# Sequence variants of an antibody Fv against the TraK domain of *Escherichia coli*

The target was a TraK domain-containing protein from *Escherichia coli*; TraK proteins belong to the machinery that transfers DNA between bacteria during conjugation.

Target sequence: VPVTKETLQAPAGLSSVADAVWTGNHLKMVRFTVENKTLSALNIRESDFWQPGTRAVMFSQPAGQLLAGARMDVYVIRDGLR

The site was mostly a strand surface. Trp22, Met29, Met58, Tyr75 and Ile77 formed a hydrophobic area, flanked by the charged residues Asp19, Arg31, Arg71 and Asp73. The loop Phe59 to Pro62 lay at one edge and the N-terminal residues Val1 to Val3 at another.

The binder was an antibody Fv. H: and L: mark its heavy and light chains, each numbered sequentially; residues without a prefix belong to the target.

Starting design: VH: EVQLVQSGAEVKKPGASVKVSCKASGYSLMVSIMYWVRQAPGQGLEWIGEIVFQFGLTNFNEKFKSRATLTVDTSTSTAYLELSSLRSEDTAVYYCARKNNDWYWGQGTLVTVSS VL: DIQMTQSPSSLSASVGDRVTITCKASQNIYFNLAWFQQKPGKAPKGLIRSADRLESGVPSRFSGSGSGTDFTLTISSLQPEDFATYYCQQHNYASNTFGQGTKVEIK

Predicted starting complex, target first:
């Protein structure tokens, strides 16, 4: 599956783009760059990004506030077999 | 603070293999991807590949895919690059690097391949 | 493969000059571009991540801009310690590519 077709379930106010992938035999990891498009800080937790097929969610930084206009990386481990 | 310490310089003959280690230390609660890059004398930087510590997922530069093996030992926080079937053009400084928000680089490992 | 074309390959400049280095990707890499500084005999040092985010401890005279395919590193007032080789690097999809480097020399 092309990386650009991967989607992320994310809290309102965030935009996301799938921009990297790592693959193995049964799993893949997808990196999403997310951006807070609002004028306020948003509290971000790994559980906010869970969706069917998710095995793990990891951040490039500790969970917490994403300031207005800020970007962060969200890494999602998914099943690679479909 | 992330710190990357690599194994020492190696001298090898053509056809041999080399295994370079890169030990990560310092604070990290985030995804751990180790990047491997080399630089031949007087040349630019060349990506070899990368490995995700926790899951062993990899990406490779096609140039190296058939000869390079990336592994990790999570108990020691150490990543390894093994390059086989060495040639004189593989003479280079080999770097590990990690992006933990900012980029952190190991000190480099000189591998010399000569007959 | 995503090609990264860095311009210029070298330049001569004086202390205090404004220096601009560009990097062009052969296809959309979004914000997935980093800039590195390297001095002879040393490991590269991160300057800019995610196209425009200054890394910790990097002087504010360094800045990055761009997205998509066209990216710029700017040094607003060149200092003696800035004479070095600069590389851009993309990490998009399942690949990683460095530009060929730009050597910044004293005039």
């Amino acid at each position: 599956v092309p990386v650009t077709k991967e989607t992320l379930q994310a809290p309102a106010g965030l935009s996301s783009v799938a921009d990297a992938v790592w693959t193995g035999n049964h799993l893949k990891m997808v990196r999403f760059t997310v951006e807070n498009k609002t004028l306020s800080a948003l509290n971000i937790r790994e559980s906010d990004f869970w969706q069917p097929g998710t095995r793990a969610v990891m951040f490039s930084q500790p969970a917490g506030q994403l300031l207005a206009g800020a970007r962060m990386d969200v890494y999602v481990i998914r099943d690679g077999l479909r | 603070e992330v710190q990357l310490v690599q194994s020492g310089a190696e001298v090898k003959k053509p056809g041999a293999s080399v295994k370079v280690s890169c030990k990560a230390s310092g604070y990290s609660l985030m995804v751990s991807i180790m990047y491997w890059v080399r630089q031949a004398p007087g040349q630019g930087l060349e990506w070899i590949g990368e490995i995700v510590f926790q899951f062993g997922l990899t990406n490779f530069n096609e140039k190296f895919k058939s000869r390079a093996t990336l592994t990790v030992d999570t108990s020691t926080s150490t990543a390894y690059l093994e390059l086989s079937s060495l040639r004189s053009e593989d003479t280079a400084v080999y770097y590990c690097a990690r992006k933990n928000n900012d980029w952190y680089w190991g000190q480099g490992t000189l591998v010399t391949v000569s007959s | 493969d995503i090609q990264m074309t860095q311009s210029p390959s070298s330049l001569s400049a004086s202390v205090g000059d404004r220096v601009t280095i560009t990097c062009k990707a052969s296809q959309n890499i979004y914000f997935n571009l980093a800039w590195f500084q390297q001095k002879p005999g040393k490991a590269p040092k991160g300057l800019i991540r995610s196209a425009d985010r200054l890394e910790s401890g990097v002087p504010s005279r360094f800045s990055g801009s761009g997205s998509g395919t066209d990216f710029t590193l700017t040094i607003s007032s060149l200092q003696p310690e800035d004479f070095a080789t600069y590389y851009c690097q993309q990490h998009n999809y399942a690949s990683n590519t460095f530009g060929q480097g730009t050597k910044v020399e004293i005039k």

In the starting model, H:Val31, H:Ile33, H:Val52, H:Phe55 and H:Leu57 covered the hydrophobic area, while H:Lys99 formed a salt bridge with Asp73. The light chain addressed the charged side: L:Asp52 paired with Arg71, and L:Asn32 and L:His91 hydrogen-bonded to Arg31. Every structure and every outcome below was computed, not measured in a laboratory.

## 1. H:V52T, H:N101D, L:N32S and L:Y93M

As for H:V52T, H:N101D, L:N32S and L:Y93M together, the binder was predicted to end up binding worse, and the starting design was kept. H:Thr52 still lay against Trp22 and Met29, as valine had. H:Asp101 lost a marginal contact with Ser60 and Gln61. L:Ser32 kept the hydrogen bond to Asp19 but not the one to Arg31. L:Met93 lost the tyrosine's contact with Val3 and one of two backbone pairings, keeping Asp19 but not Val21. The lost pairing may have contributed, though the variant did not separate the four mutations.

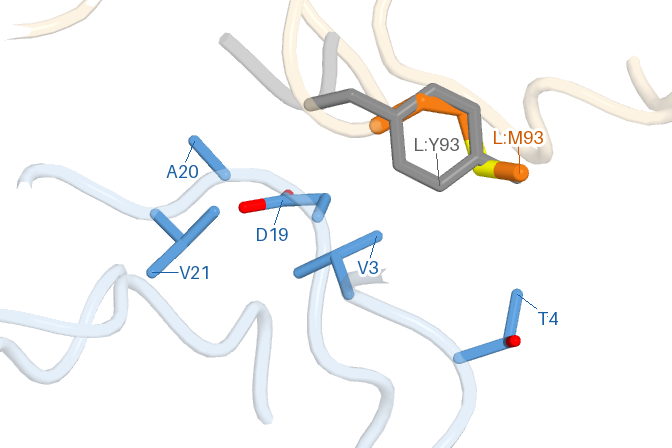
Close-up of L:Y93M near target residues Val3, Asp19 and Val21, with the old side chain in gray, the new one in orange and the target's residues in blue. Here and below, any dashes link polar atoms that lie close in one sampled model; the text counts only contacts that most of the models share.

## 2. L:N92S

The model suggested that L:N92S left affinity for the target higher than before, so serine was carried forward. Position 92 is in CDR-L3, at the margin of the interface. Asparagine had only grazed Asp19; serine grazed Asp19 and Arg31. Contacts this slight do not explain the gain.

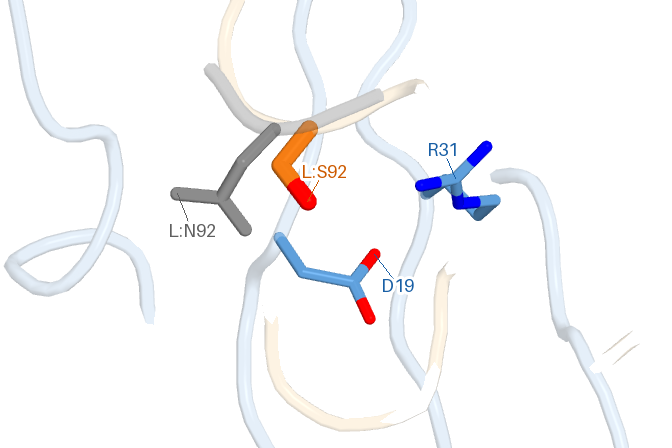
Close-up of L:N92S with target residues Asp19 and Arg31.

## 3. L:Y30T, L:S50T, L:R53K and L:S92T

With L:Y30T, L:S50T, L:R53K and L:S92T, the predicted affinity of the binder for the target fell, and none was retained. L:Tyr30 had rested on Val17 and Asp19, whereas threonine had no steady contact. L:Thr50 gained a backbone hydrogen bond to Arg71. L:Lys53 lay along Arg71 but, like the arginine it replaced, set one positive charge near another. L:Thr92 still touched Asp19 only lightly. Loss of the large aromatic side chain at 30 is a plausible contributor, but the mutations were not tested apart.

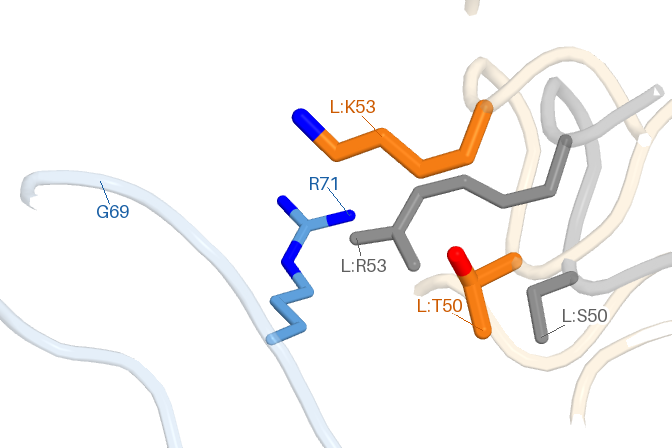
Close-up of L:R53K and L:S50T with target residues Gly69 and Arg71.

## 4. H:I33L and H:N59T

The variant carrying H:I33L and H:N59T was expected to form a much weaker complex with the target, and the best design so far stayed in place. H:Ile33, in CDR-H1, had covered Trp22 and Met29; leucine kept only Trp22. H:Asn59, in CDR-H2, had hydrogen-bonded through its side chain to the backbone of Val21 while resting on Trp22. Threonine lost that bond and merely brushed the tryptophan. Threonine is shorter and lacks the amide group, which probably explains the lost bond, but the share of each mutation is unknown.

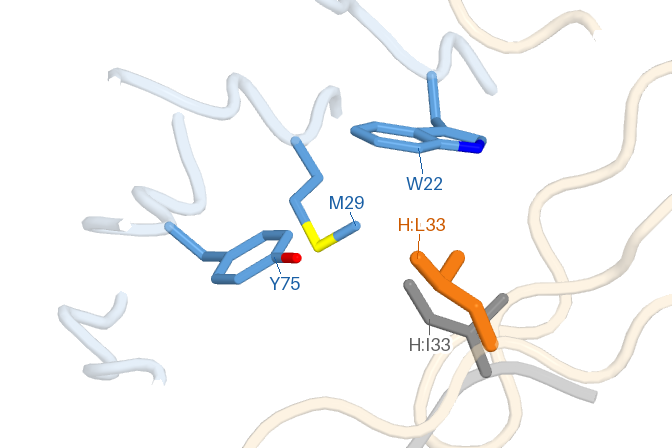
Close-up of H:I33L with target residues Trp22, Met29 and Tyr75.

## 5. H:L57Y, H:T58H, L:F31W and L:H91E

Predicted binding of the target by this binder after H:L57Y, H:T58H, L:F31W and L:H91E deteriorated severely, and all four were dropped. H:Tyr57 exchanged the leucine's contact with Lys28 for Thr23 and Gly24, still covering Trp22 and Met29. H:His58 stayed peripheral. L:Trp31 added Val17 and Thr33 to Arg71. L:Glu91 kept a backbone hydrogen bond to Arg31 but lost the histidine's side-chain bond and its contact with Trp22. Elsewhere, H:Met30 left Ser60 and Gln61, and H:Ile33 left Met29. The added bulk may have disturbed a fit that already worked.

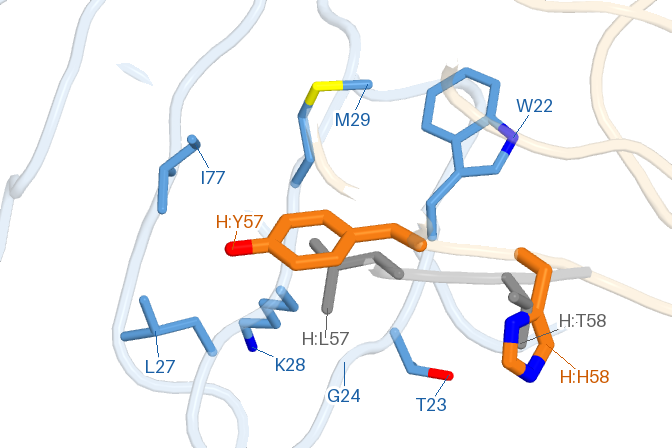
Close-up of H:L57Y and H:T58H with target residues Trp22, Thr23, Lys28 and Met29.

## 6. H:N59D, L:Y30P, L:S50G and L:Y93H

For H:N59D, L:Y30P, L:S50G and L:Y93H, predicted binding deteriorated versus the best design so far, which remained unchanged. H:Asp59 still lay against Trp22 but lost the asparagine's bond to the Val21 backbone. L:Pro30 only skimmed Val17, where tyrosine had covered both Val17 and Asp19. L:Gly50 kept the serine's slight contact with Arg71. L:His93 kept the backbone pairing with Asp19 and lost the one with Val21. The combined loss of anchoring contacts probably mattered, without showing which loss weighed most.

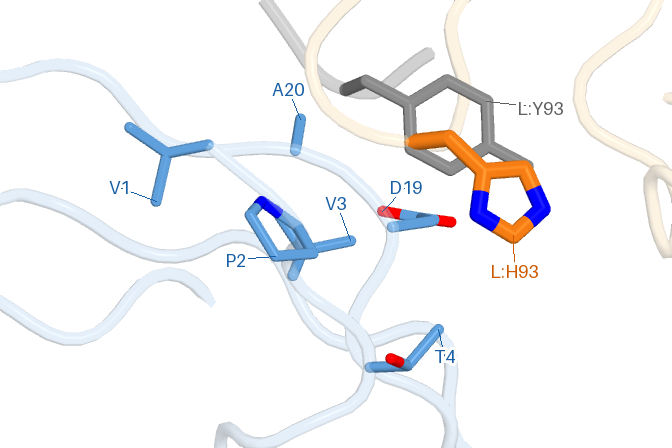
Close-up of L:Y93H with target residues Val1, Val3 and Asp19.

## 7. H:V31I and H:N100A

As for H:V31I and H:N100A, the binder was predicted to end up binding better, and both mutations were carried forward. H:Val31, in CDR-H1, had covered Met29, Met58 and Tyr75. Isoleucine kept these, reached Phe59 and Ser60 as well, and formed a backbone pairing with Phe59. H:Ala100 touched Ser60 as faintly as asparagine had. The larger hydrophobic side chain at 31 probably suited this greasy surface, although the pair was not split.

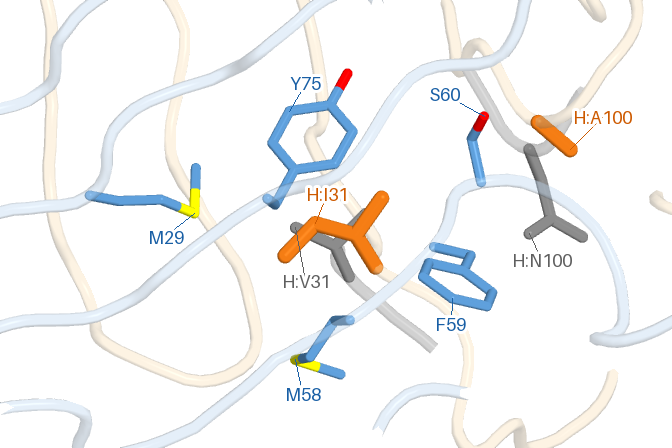
Close-up of H:V31I and H:N100A with target residues Met29, Met58, Phe59, Ser60 and Tyr75.

## 8. L:N32S

The model suggested that L:N32S left affinity for the target where it was, so asparagine stayed in the best design so far. This CDR-L1 residue sat between Asp19 and Arg31 and hydrogen-bonded to both. Serine did the same, which suggests that a small polar side chain was sufficient here.

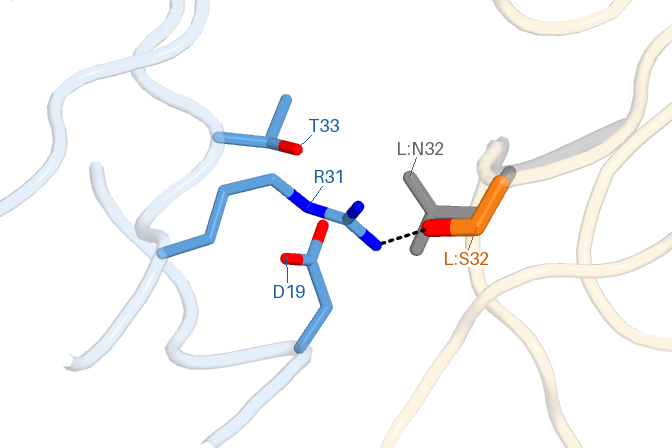
Close-up of L:N32S with target residues Asp19, Arg31 and Thr33.

## 9. L:Y30W and L:N32R

With L:Y30W and L:N32R, the predicted affinity of the binder for the target fell steeply, and neither was kept. L:Trp30 still covered Val17 but lost Asp19. L:Arg32 formed salt bridges with Asp19 and Asp73 and a hydrogen bond to Thr33, yet it also crowded Arg31. On the heavy chain, H:Ile31 lost its contacts with Phe59. Repulsion between the two arginines may have offset the new salt bridges.

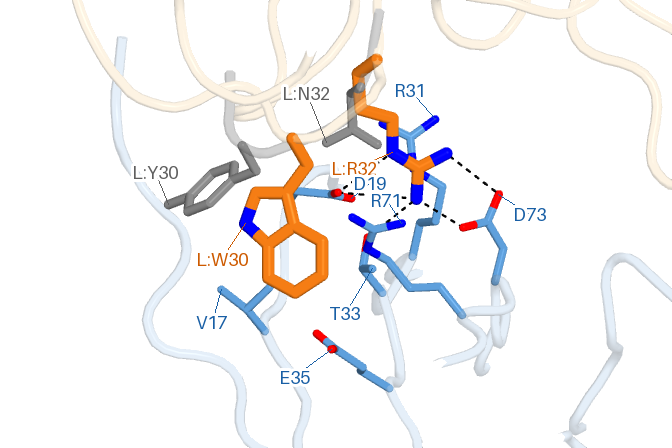
Close-up of L:N32R and L:Y30W with target residues Val17, Asp19, Arg31, Thr33 and Asp73.

## 10. H:N101A, L:D52L, L:R53Y and L:A94S

The variant with H:N101A, L:D52L, L:R53Y and L:A94S was expected to form a weaker complex with the target, and it was set aside. H:Ala101 kept the backbone pairing with Ser60. L:Leu52 gave up the aspartate's salt bridge with Arg71 for a faint touch. L:Tyr53 made a side-chain bond to the Arg71 backbone, and L:Ser94 exchanged contact with Val1 for a bond to the Val21 backbone. L:Tyr93 lost its pairing with Val21. A greasy leucine beside a charged arginine was probably a poor exchange, though three other mutations came with it.

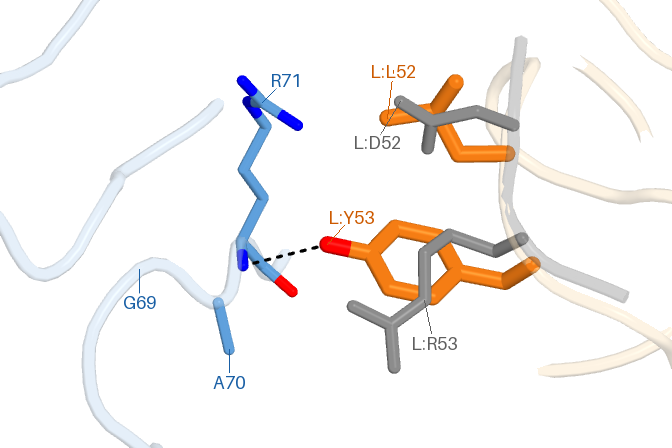
Close-up of L:R53Y and L:D52L with target residues Ala70 and Arg71.

## 11. L:S95R

Predicted binding of the target by this binder after L:S95R deteriorated, and serine was retained. Neither residue made a steady contact from this CDR-L3 position near Val1, so the contacts leave the loss unexplained.

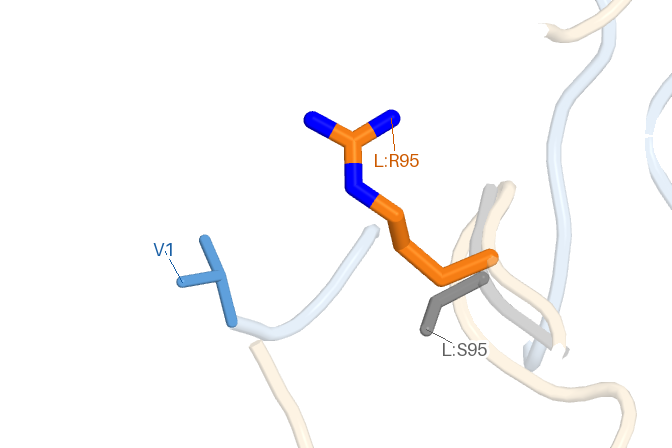
Close-up of L:S95R with target residue Val1.

## 12. H:M30F, H:I33L, L:F31I and L:S92T

For H:M30F, H:I33L, L:F31I and L:S92T, predicted binding deteriorated greatly versus the best design so far, which was left as it was. H:Phe30 covered Ser60, Gln61 and Pro62, just as methionine had. H:Leu33 kept Trp22 and Met29 but lost Tyr75. L:Ile31 still lay against Arg71, and L:Thr92 remained marginal. The backbone bonds from H:Ile31 to Phe59 and from L:Ser50 to Arg71 also disappeared. Leucine's different shape may have fitted less well at 33, but the variant did not isolate it.

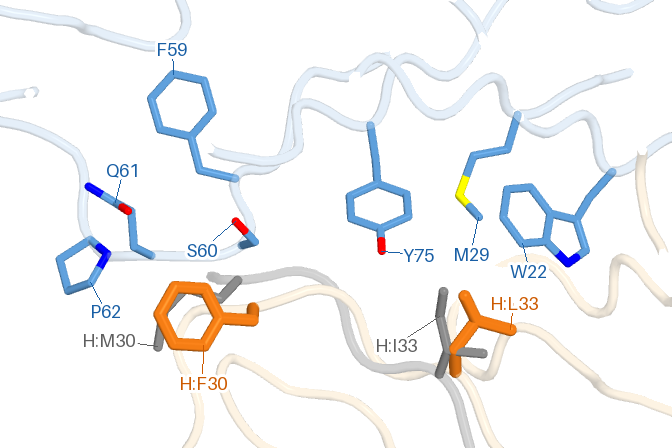
Close-up of H:M30F and H:I33L with target residues Trp22, Met29, Ser60, Gln61, Pro62 and Tyr75.

## 13. H:F55V and L:H91Q

As for H:F55V and L:H91Q, the binder was predicted to end up binding about as well as before, and the original residues stayed. H:Val55 kept contact with Ile77 but lost Met58. L:Gln91 kept both the backbone and side-chain hydrogen bonds to Arg31 while leaving Trp22. The retained contacts were apparently enough to hold binding level.

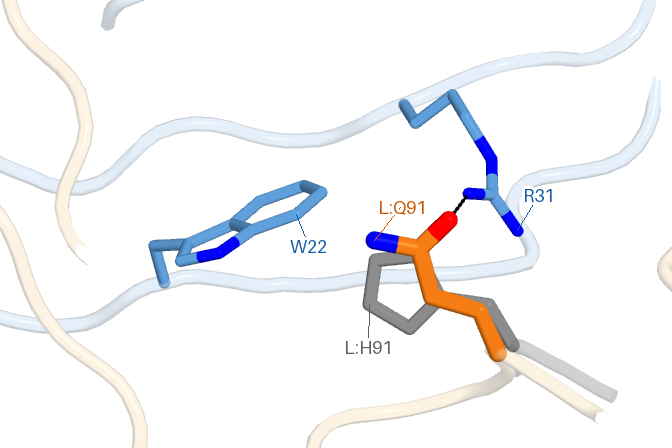
Close-up of L:H91Q with target residues Trp22 and Arg31.

## 14. L:D52N

The model suggested that L:D52N left affinity for the target about where it was, and aspartate was kept. In CDR-L2, aspartate had formed a salt bridge with Arg71; asparagine replaced it with a hydrogen bond. A polar partner for this arginine seemed sufficient, even without the negative charge.

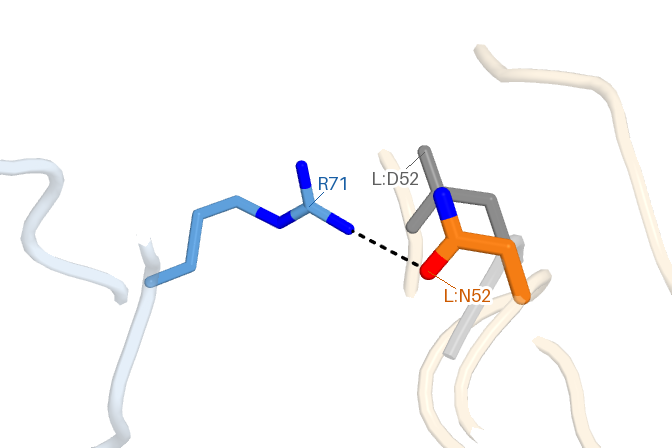
Close-up of L:D52N with target residue Arg71.

## 15. H:M30L, L:N32S, L:R53I and L:Y93G

With H:M30L, L:N32S, L:R53I and L:Y93G, the predicted affinity of the binder for the target rose, and all four were carried forward. H:Leu30 kept Ser60, Gln61 and Pro62 and added Phe59. L:Ser32 held Arg31 but not Asp19. L:Ile53 only skimmed Arg71. L:Gly93 gave up the tyrosine's contact with Val1 and Val3 yet kept both backbone pairings, with Asp19 and Val21. H:Asn101 also gained a hydrogen bond to Ser60. Leucine's hydrophobic contact with Phe59 may have helped, but the gain belongs to the set.

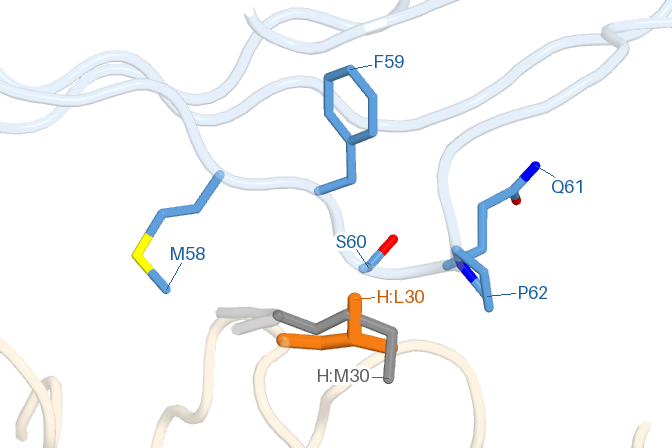
Close-up of H:M30L with target residues Phe59, Ser60, Gln61 and Pro62.

## 16. H:T58E and L:S50Y

The variant with H:T58E and L:S50Y was expected to form a weaker complex with the target, and neither mutation was adopted. H:Glu58 grazed Trp22 as threonine had. L:Tyr50 hydrogen-bonded to Asp19, Thr33 and Asp73 but lost the serine's backbone bond to Arg71. Nearby, L:Tyr30 left Asp19 and L:Ser32 exchanged Arg31 for Asp19. The large new side chain may have cost more in displaced contacts than it gained.

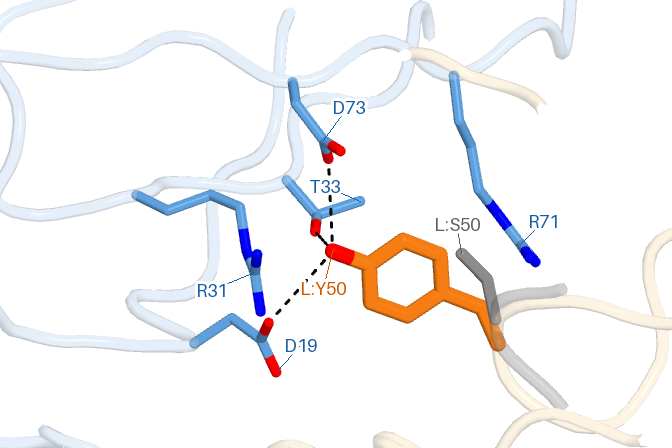
Close-up of L:S50Y, with the old binder laid onto the new pose, and target residues Asp19, Arg31, Thr33, Arg71 and Asp73.

## Final design

The overall best was the design from variant 15, predicted to bind far better than the start. It combined H:M30L, H:V31I, H:N100A, L:N32S, L:R53I, L:N92S and L:Y93G.

Final design: VH: EVQLVQSGAEVKKPGASVKVSCKASGYSLLISIMYWVRQAPGQGLEWIGEIVFQFGLTNFNEKFKSRATLTVDTSTSTAYLELSSLRSEDTAVYYCARKANDWYWGQGTLVTVSS VL: DIQMTQSPSSLSASVGDRVTITCKASQNIYFSLAWFQQKPGKAPKGLIRSADILESGVPSRFSGSGSGTDFTLTISSLQPEDFATYYCQQHSGASNTFGQGTKVEIK

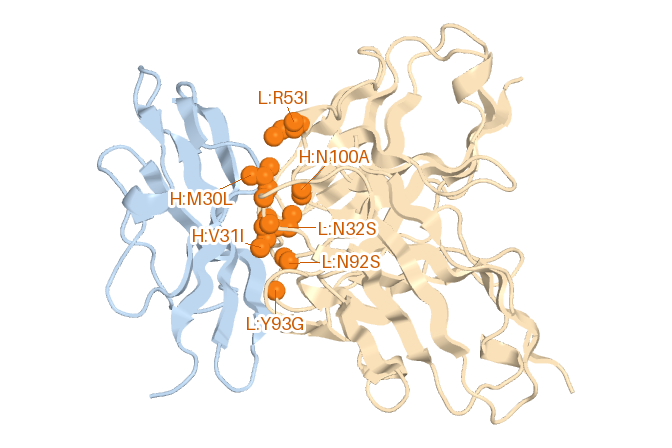
The whole final complex, with the target in pale blue, the binder in pale orange and the side chains that differ from the start as orange spheres.

## What this target wants from a binder

The predictions favored a hydrophobic heavy-chain surface over Trp22, Met29, Met58 and Tyr75. Isoleucine suited H:31 and H:33, and leucine suited H:30; leucine at H:33 appeared only in two much weaker combinations. H:Asn59 was best left to bond with the Val21 backbone, since threonine and aspartate both lost that bond in weaker variants. H:Glu50, bonded to Trp22, and H:Lys99, paired with Asp73, were never varied.

On the light chain, the predictions favored tyrosine at L:30, a small polar residue at L:32, and aspartate or asparagine at L:52 facing Arg71. L:Ser50 was best left alone, as every replacement came in a weaker combination. At L:93, keeping the backbone pairings with Asp19 and Val21 seemed to matter more than the side chain. The changes to avoid were arginine at L:95, which was predicted to weaken binding by itself, and, with less certainty, arginine at L:32 near Arg31 and bulky replacements where the fit was already close.